User: The target is a dynein light chain from Cyclophyllidea, an order of tapeworms. The site is one face of a helix and the loop and strand beside it, and the binder is a nanobody.

Target sequence: MKMASRYNRGRHSGKVYDITISIADMSKKMQDFIIEQVVECLNKGWHPKKMCRFIRERCNEKYGPSWDCFVSREYYGSFAYVPRHLIGFELNGLSFLIFKGT

Starting nanobody: QVQLQESGGGLVQAGGSLRLSCAASGSIGRIIQRGWYRQAPGKQRELLASIFISGSTDYADSVKDRFTISRDNAKNTVYLQINSLKPEDTAVYYCNSIAFTSSGSLRNYWGQGTQVTVSS

Predicted starting complex, target first:
């Protein structure tokens, strides 16, 4: 399934925090941790490539290796991951996929 | 929906202090971040302080050392202590929350603002 790109924005500041969870096989505590890292990256205005690196490193530190983070306008795929360690979300027209590799 | 109401603003002399409050009500979902912004006439809204769901805080360089963000989760309230106030701190102060909706989206919520006026 192809996901369409779109923009949303905040009322006044120009920062956009339109994040929609598209798939989650993950505890709420872990989801909250990851989303907190995403919000921190957005506050700093970082490019998606830097965001992915930062989030991956923070997940490795917090939950152990080996995490991966992908960002794309759309993706199709099939992959293995450690059960309960996968989240996908849409952010500002980009799809983020974060999981712990087997 | 989250509804935010600021209070605690007013007129204060330079060097003074105020404590701003922002109470959240309504359908209070998981709040990932709460923050304080300000907007002076003719200027863009600027982020001053943030407190995350984990309790971690972050501050704009222009106000760290003078401003302190804190929260009372039992009252669903976030505070901004603003000390050593200067005339250039005169602005409308807004609280903000970034929280999940019932549909699973993360959204920004804004209060209506409270005026802080610092006289010389």

How do they meet?

Expert: Every structure and binding verdict here comes from prediction, not measurement. Numbering is sequential along each chain, with no antibody scheme.

The binder's CDR1 and CDR2 loops face the target's helix, with its acidic Asp32, Glu36 and Glu40 and hydrophobic Ile35 and Val39. CDR3 reaches across to target Tyr17, Ile19 and Ile21.

User: What happens to binding if we go with Q33F/S54H?

Expert: It is predicted to get much weaker. Binder Gln33 originally hydrogen-bonds to target Asn43, and binder Ser54 to target Glu36. Bulky rings may disrupt those bonds, but the variant cannot be placed reliably. The starting sequence remains the working design.

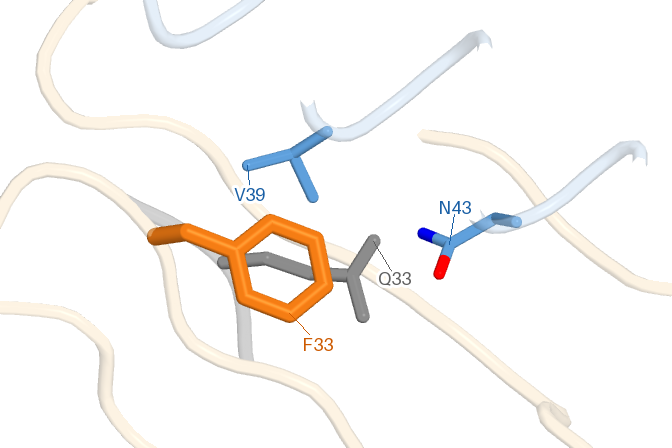
Q33F beside target Val39 and Asn43, with the old side chain gray, the new one orange and target residues blue. Only one of the repeated predictions is pictured each time, with dashes for its possible hydrogen bonds; a bond that most other predictions lack is treated as absent in the text.

User: Does S56R/S105I make the nanobody bind better?

Expert: Yes, predicted binding goes up. Binder Ser56 only grazes target Glu36, whereas arginine forms salt bridges with Glu36 and Glu40, despite the target's Arg58 nearby. In CDR3, Ile105 gives up serine's hydrogen bond to target Thr20. Charge pairing is the likelier source of the gain, though neither mutation is tested alone. Both carry forward.

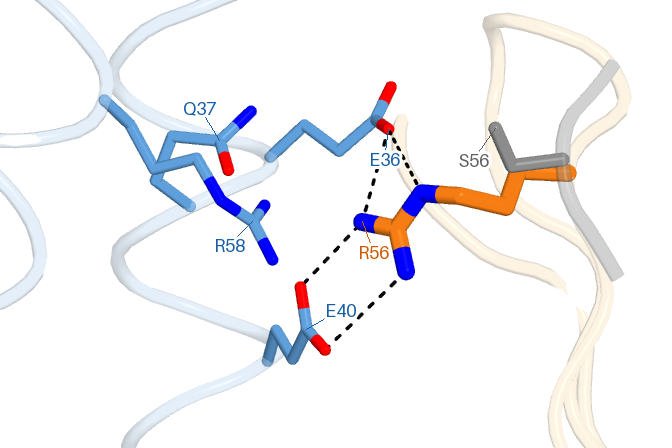
S56R with target Glu36, Gln37, Glu40 and Arg58.

User: Up, down or flat: how does I98V/N108D affect binding?

Expert: Up, in the prediction. In CDR3, the smaller Val98 keeps target Tyr17 but lets go of Val39, while Asp108 rests against Tyr17, which asparagine only brushed. Binder Tyr37 also gains a hydrogen bond to that tyrosine. A better fit around its ring may outweigh lost framework contacts with target Ser13 and Gly14. Both mutations join the working design.

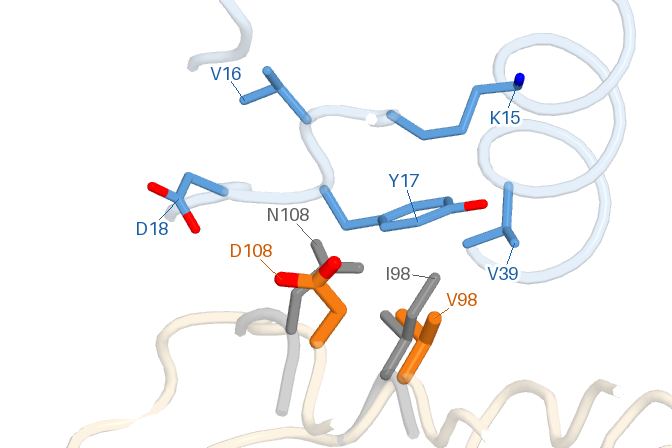
I98V/N108D with target Lys15, Val16, Tyr17, Asp18 and Val39.

User: What happens with R30N/I32W?

Expert: Computed binding falls sharply, so the pair is dropped. In CDR1, Arg30 forms a salt bridge with target Asp32, and Ile32 lies against target Asp32, Ile35 and Glu36. Asparagine removes the charge and tryptophan may crowd the helix, though there is no dependable structure to check.

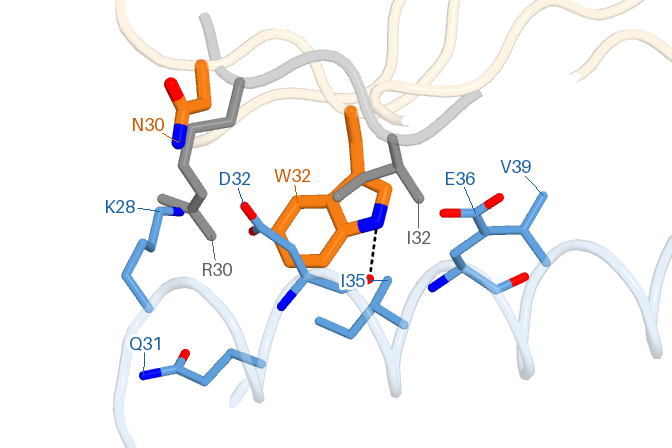
R30N/I32W near target Lys28, Asp32, Ile35 and Glu36.

User: Does L106I/R107Q improve binding?

Expert: No, predicted binding stays about the same. Binder Ile106 keeps leucine's backbone hydrogen bond to target Ile19, trading contact with Ile35 for Ile21. Binder Gln107 loses arginine's salt bridge to target Asp18. New hydrogen bonds, from binder Gln33 to target Tyr17 and binder Gly104 to target Ile21, may compensate. The working design stays.

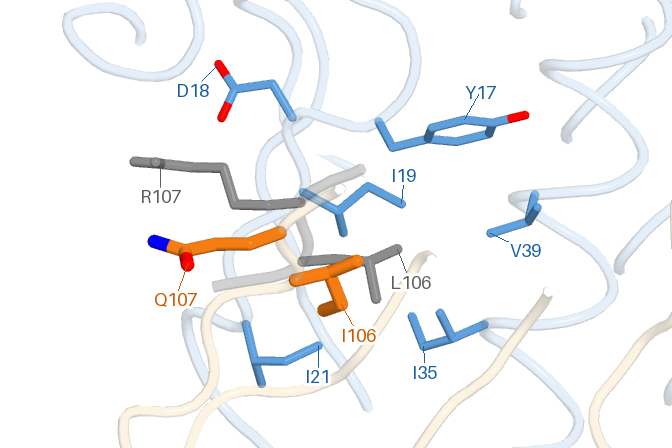
L106I/R107Q with target Asp18, Ile19, Ile21 and Ile35.

User: Up, down or flat for V98I/I105Q?

Expert: Flat, as modelled. Restoring binder Ile98 recovers contact with target Val39, and glutamine replaces the loosely engaged binder Ile105 to hydrogen-bond with target Asp18. However, binder Tyr37 loses its bond to target Tyr17, and binder Arg107 its salt bridge. The changes seem to cancel, and neither mutation is kept.

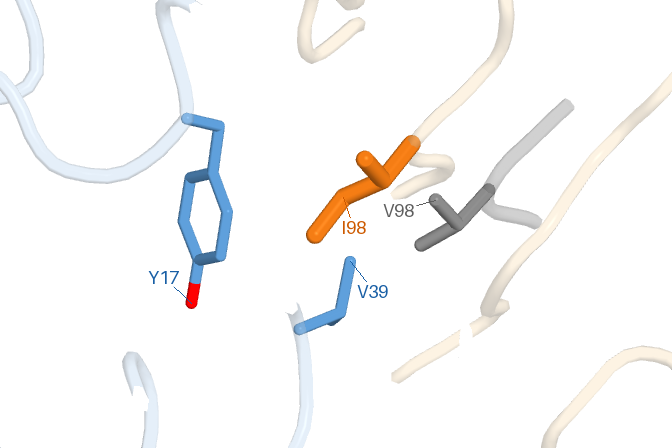
V98I with target Tyr17 and Val39.

User: What if we go with I32T/S50T?

Expert: Binding is expected to get far weaker, so neither carries forward. Binder Ile32 covers part of the helix, including target Ile35, while binder Ser50 only skims target Asn43. The variant has no reliable placement. A smaller, more polar residue at 32 may cover the helix poorly, but the extra methyl at 50 could also matter.

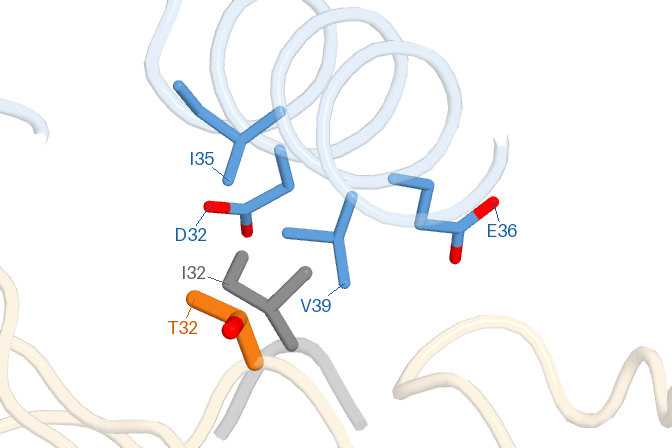
I32T with target Asp32, Ile35, Glu36 and Val39.

User: Does G104Y/L106G/R107W bind better?

Expert: No, it is predicted to bind much worse. Binder Tyr104 reaches target Ile19, Ile21 and the helix, where glycine made little contact. But binder Gly106 loses leucine's hold on target Ile19 and Ile35, bonding instead to the backbone of Val16 and Tyr17. Binder Trp107 trades the salt bridge for contact with target Gly14 and Lys15. The nanobody shifts and CDR1 loses packing around target Asp32, which may outweigh the new contacts. The working design stands.

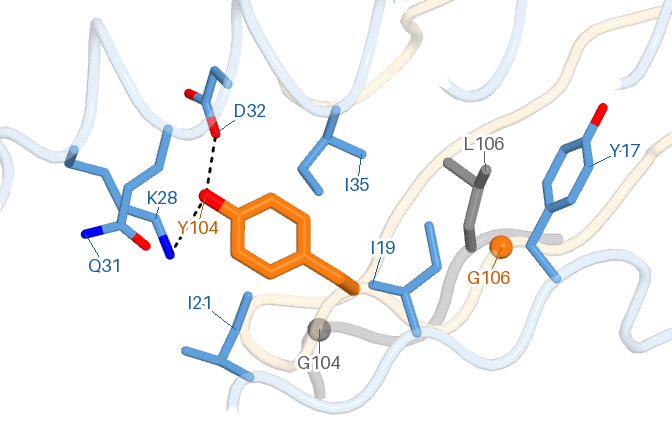
G104Y/L106G near target Tyr17, Ile19, Ile21 and Ile35, with the old binder laid onto the new pose.

User: Is I105L/D108L up, down or flat?

Expert: Far down, by prediction, and it is set aside. Binder Leu105 stays as peripheral as isoleucine, and Leu108 meets target Tyr17 as aspartate does. Binder Tyr37 and Arg107 lose their polar links, but they also do with V98I/I105Q at no net cost, so the contacts don't explain this drop.

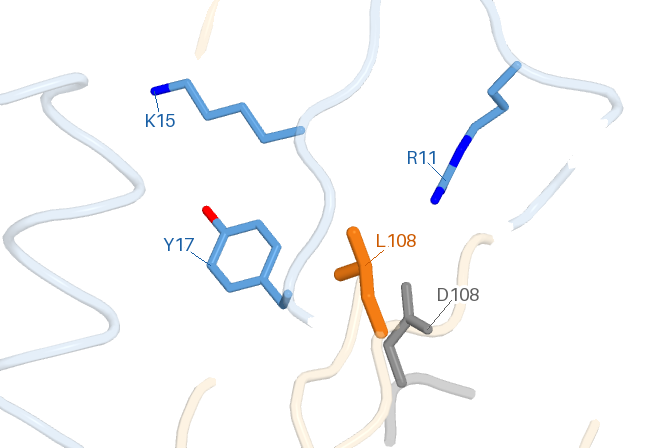
D108L with target Arg11, Lys15 and Tyr17.

User: What does I53P/D58F/R107N do to binding?

Expert: Predicted binding improves. In CDR2, Asp58 pairs with target Lys44 but sits near the like-charged Glu40. Phenylalanine instead lies against target Asn43 and Lys44, plausibly adding packing while relieving repulsion. Binder Pro53 gives up isoleucine's contact with target Asp32, and binder Asn107 exchanges the salt bridge to target Asp18 for a hydrogen bond to Lys15.

The nanobody also shifts: its Gln33 gains a bond to target Tyr17 as its Tyr37 loses one, and its Leu106 loses the backbone pairing with target Ile19. No single mutation can take the credit, and all three enter the working design.

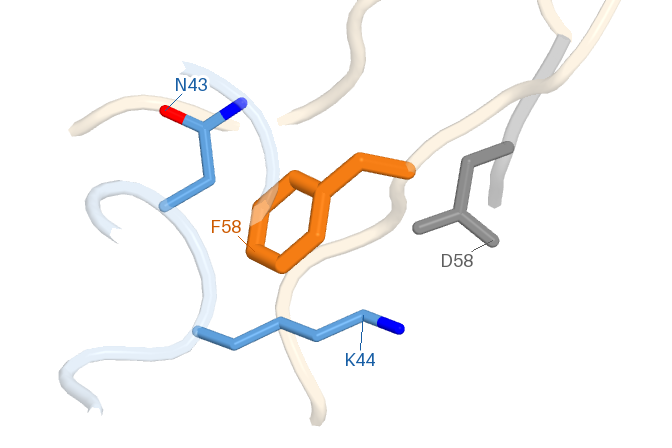
D58F with target Asn43 and Lys44.

User: Does L106I/N107T/D108P help?

Expert: No, modelled binding is much worse. Binder residues 106 to 108 hydrogen-bond to target Lys15 and Val16, and their replacements engage target Tyr17, Asp18 and Ile19 instead. As the nanobody moves, its Arg30 and Ile32 lose packing against target Asp32. Proline's lack of a backbone NH may contribute to the rearrangement. None of these is kept.

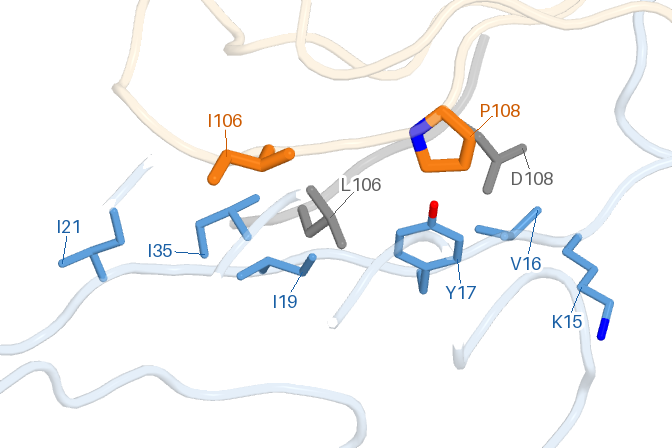
L106I/D108P near target Lys15, Val16, Tyr17 and Ile19, with the old binder laid onto the new pose.

User: Up, down or flat with F52I/D108Y?

Expert: Steeply down in the prediction, so the working design holds. Binder Phe52 spans target Glu36, Val39 and Glu40, and binder Asp108 bonds to the backbone of target Val16. Isoleucine may cover less helix and tyrosine may fit the loop poorly, but no trustworthy complex emerges to show it.

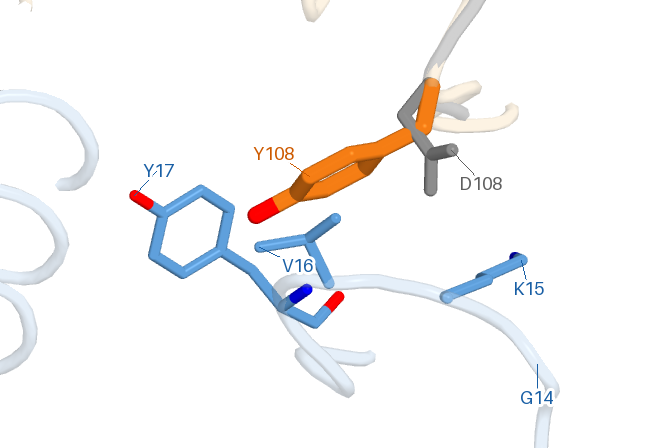
D108Y near target Gly14 through Tyr17, with the variant laid onto the earlier design's pose.

User: What happens if we take I32G/S54H/R56N?

Expert: Expected binding gets far weaker, and the variant is dropped. The binder gives up Ile32's hydrophobic side chain, Ser54's hydroxyl that bonds to target Glu36, and the Arg56 charge that pairs with target Glu40. The new contacts are uncertain, and any of these losses could loosen its grip on the helix.

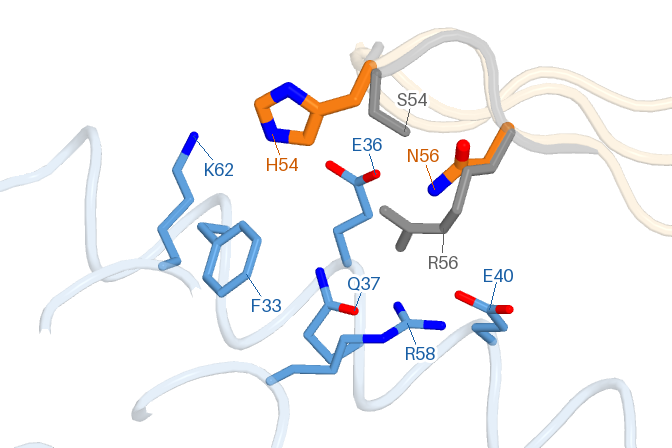
S54H/R56N near target Glu36, Glu40 and Arg58, with the variant laid onto the earlier design's pose.

User: Does Q33R/R56S strengthen binding?

Expert: No, computed binding is far worse, and neither is retained. Binder Gln33 hydrogen-bonds to both target Tyr17 and Asn43. Its amide can donate and accept, whereas the longer arginine side chain only donates. Serine at binder 56 cannot keep the salt bridge to target Glu40. Either could matter, as the variant's placement is unresolved.

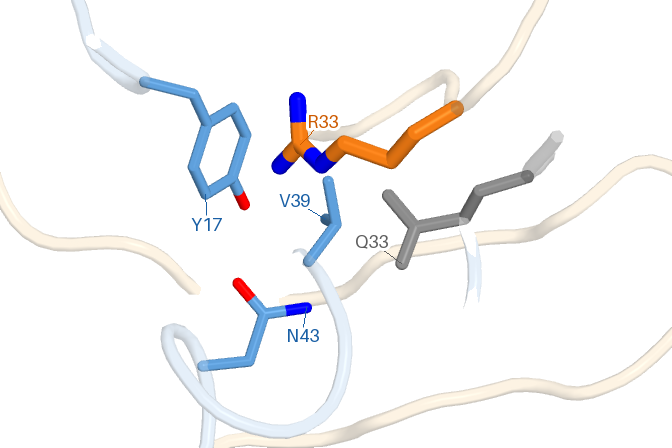
Q33R with target Tyr17, Val39 and Asn43.

User: Up, down or flat: where does F52Y/P53S land?

Expert: Down, as predicted binding goes. Binder Tyr52 gains a hydrogen bond to target Asn43 but loses phenylalanine's contact with Val39. Binder Ser53 bonds to target Glu36, which proline hardly reaches. The added bonds may not repay the lost hydrophobic contact and the cost of shedding water. The working design is unchanged.

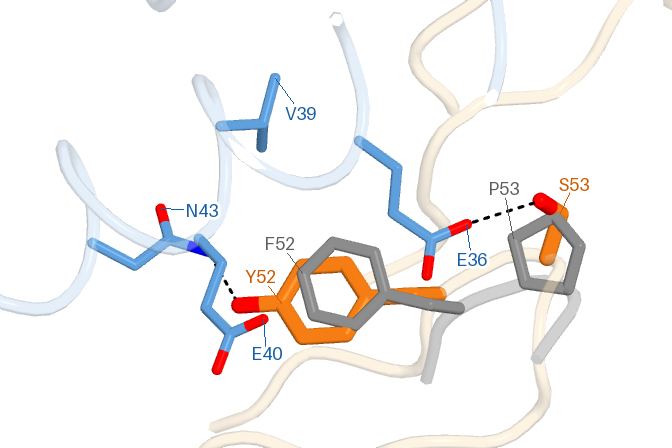
F52Y/P53S with target Glu36, Val39, Glu40 and Asn43.

User: What happens with F52Y/I105L/L106F?

Expert: Predicted binding weakens greatly, so these are left out. Binder Phe52 covers target Val39, binder Leu106 sits against target Ile19, and binder Ile105 is marginal. The new arrangement cannot be modelled with confidence. Tyr52 recurs from the previous round, and a ring at 106 might add crowding, but the effects aren't separable.

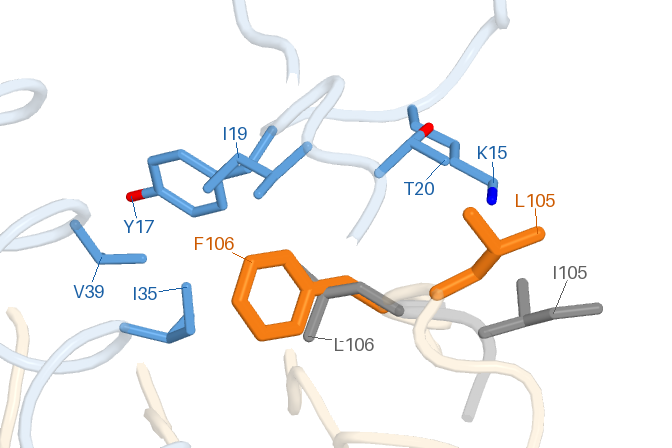
I105L/L106F near target Lys15, Ile19 and Ile35, with the variant laid onto the earlier design's pose.

User: Does Q33F/P53N make it bind better?

Expert: No, it is expected to bind far worse. Binder Phe33 still touches target Tyr17 and Val39 but cannot make glutamine's hydrogen bonds to Tyr17 and Asn43. Binder Asn53, like proline, only grazes target Glu36. The nanobody shifts, and its Arg30, Ile32 and Phe58 each lose some helix contact. The missing amide is a plausible cause. Neither mutation is kept.

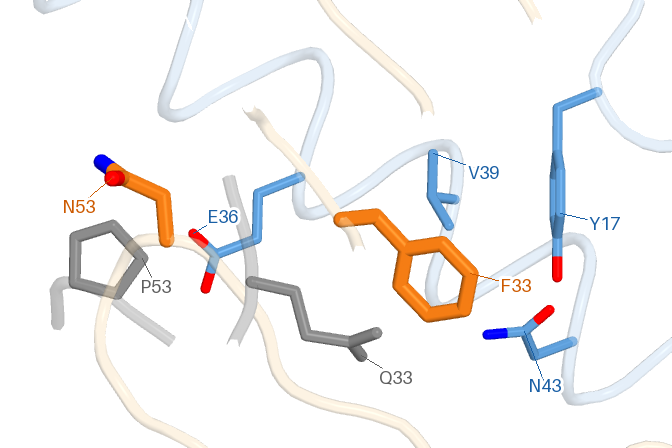
Q33F/P53N with target Tyr17, Glu36, Val39 and Asn43.

User: Which design is best overall?

Expert: The working design carrying I53P/S56R/D58F/I98V/S105I/R107N/N108D. It is predicted to bind far better than the start, with a confidently modelled interface.

Final sequence: QVQLQESGGGLVQAGGSLRLSCAASGSIGRIIQRGWYRQAPGKQRELLASIFPSGRTFYADSVKDRFTISRDNAKNTVYLQINSLKPEDTAVYYCNSVAFTSSGILNDYWGQGTQVTVSS

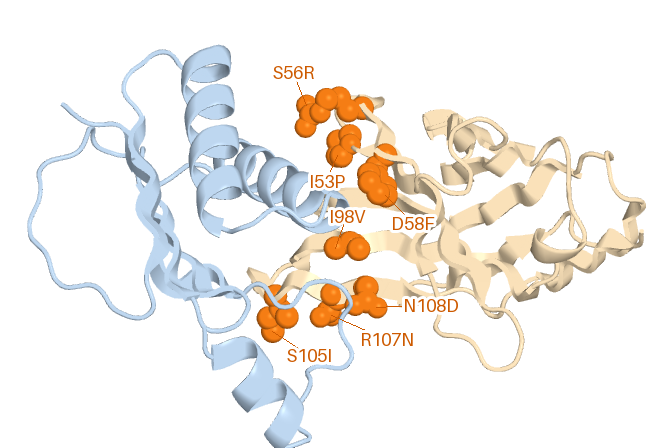
The whole final complex, with the target pale blue, the binder pale orange and side chains that differ from the start as orange spheres.

User: What does this target want from a binder?

Expert: Along the helix, the predictions favor hydrophobic cover edged with positive charge. Binder Ile32, Phe52 and Phe100 cover the patch formed by target Ile35 and Val39, while binder Arg30 and Arg56 pair with target Asp32 and Glu40. They also favor an amide at binder 33 linking target Tyr17 and Asn43, a small hydroxyl at 54 for target Glu36, and an aromatic at 58 against target Asn43 and Lys44.

Along the loop, they favor aliphatic side chains at binder 98 and 106, facing target Tyr17 and Ile19, and short polar ones at 107 and 108 for target Lys15 and Val16.

They disfavor variants that shrink or greatly enlarge binder Ile32, replace its Gln33, Phe52 or either helix-facing arginine, put histidine at 54, or swap its Asp108 for leucine, proline or tyrosine. Because the mutations come in groups, each position's role is an inference. Extra contacts alone are a poor guide: the predictions favor additions that keep the helix covered.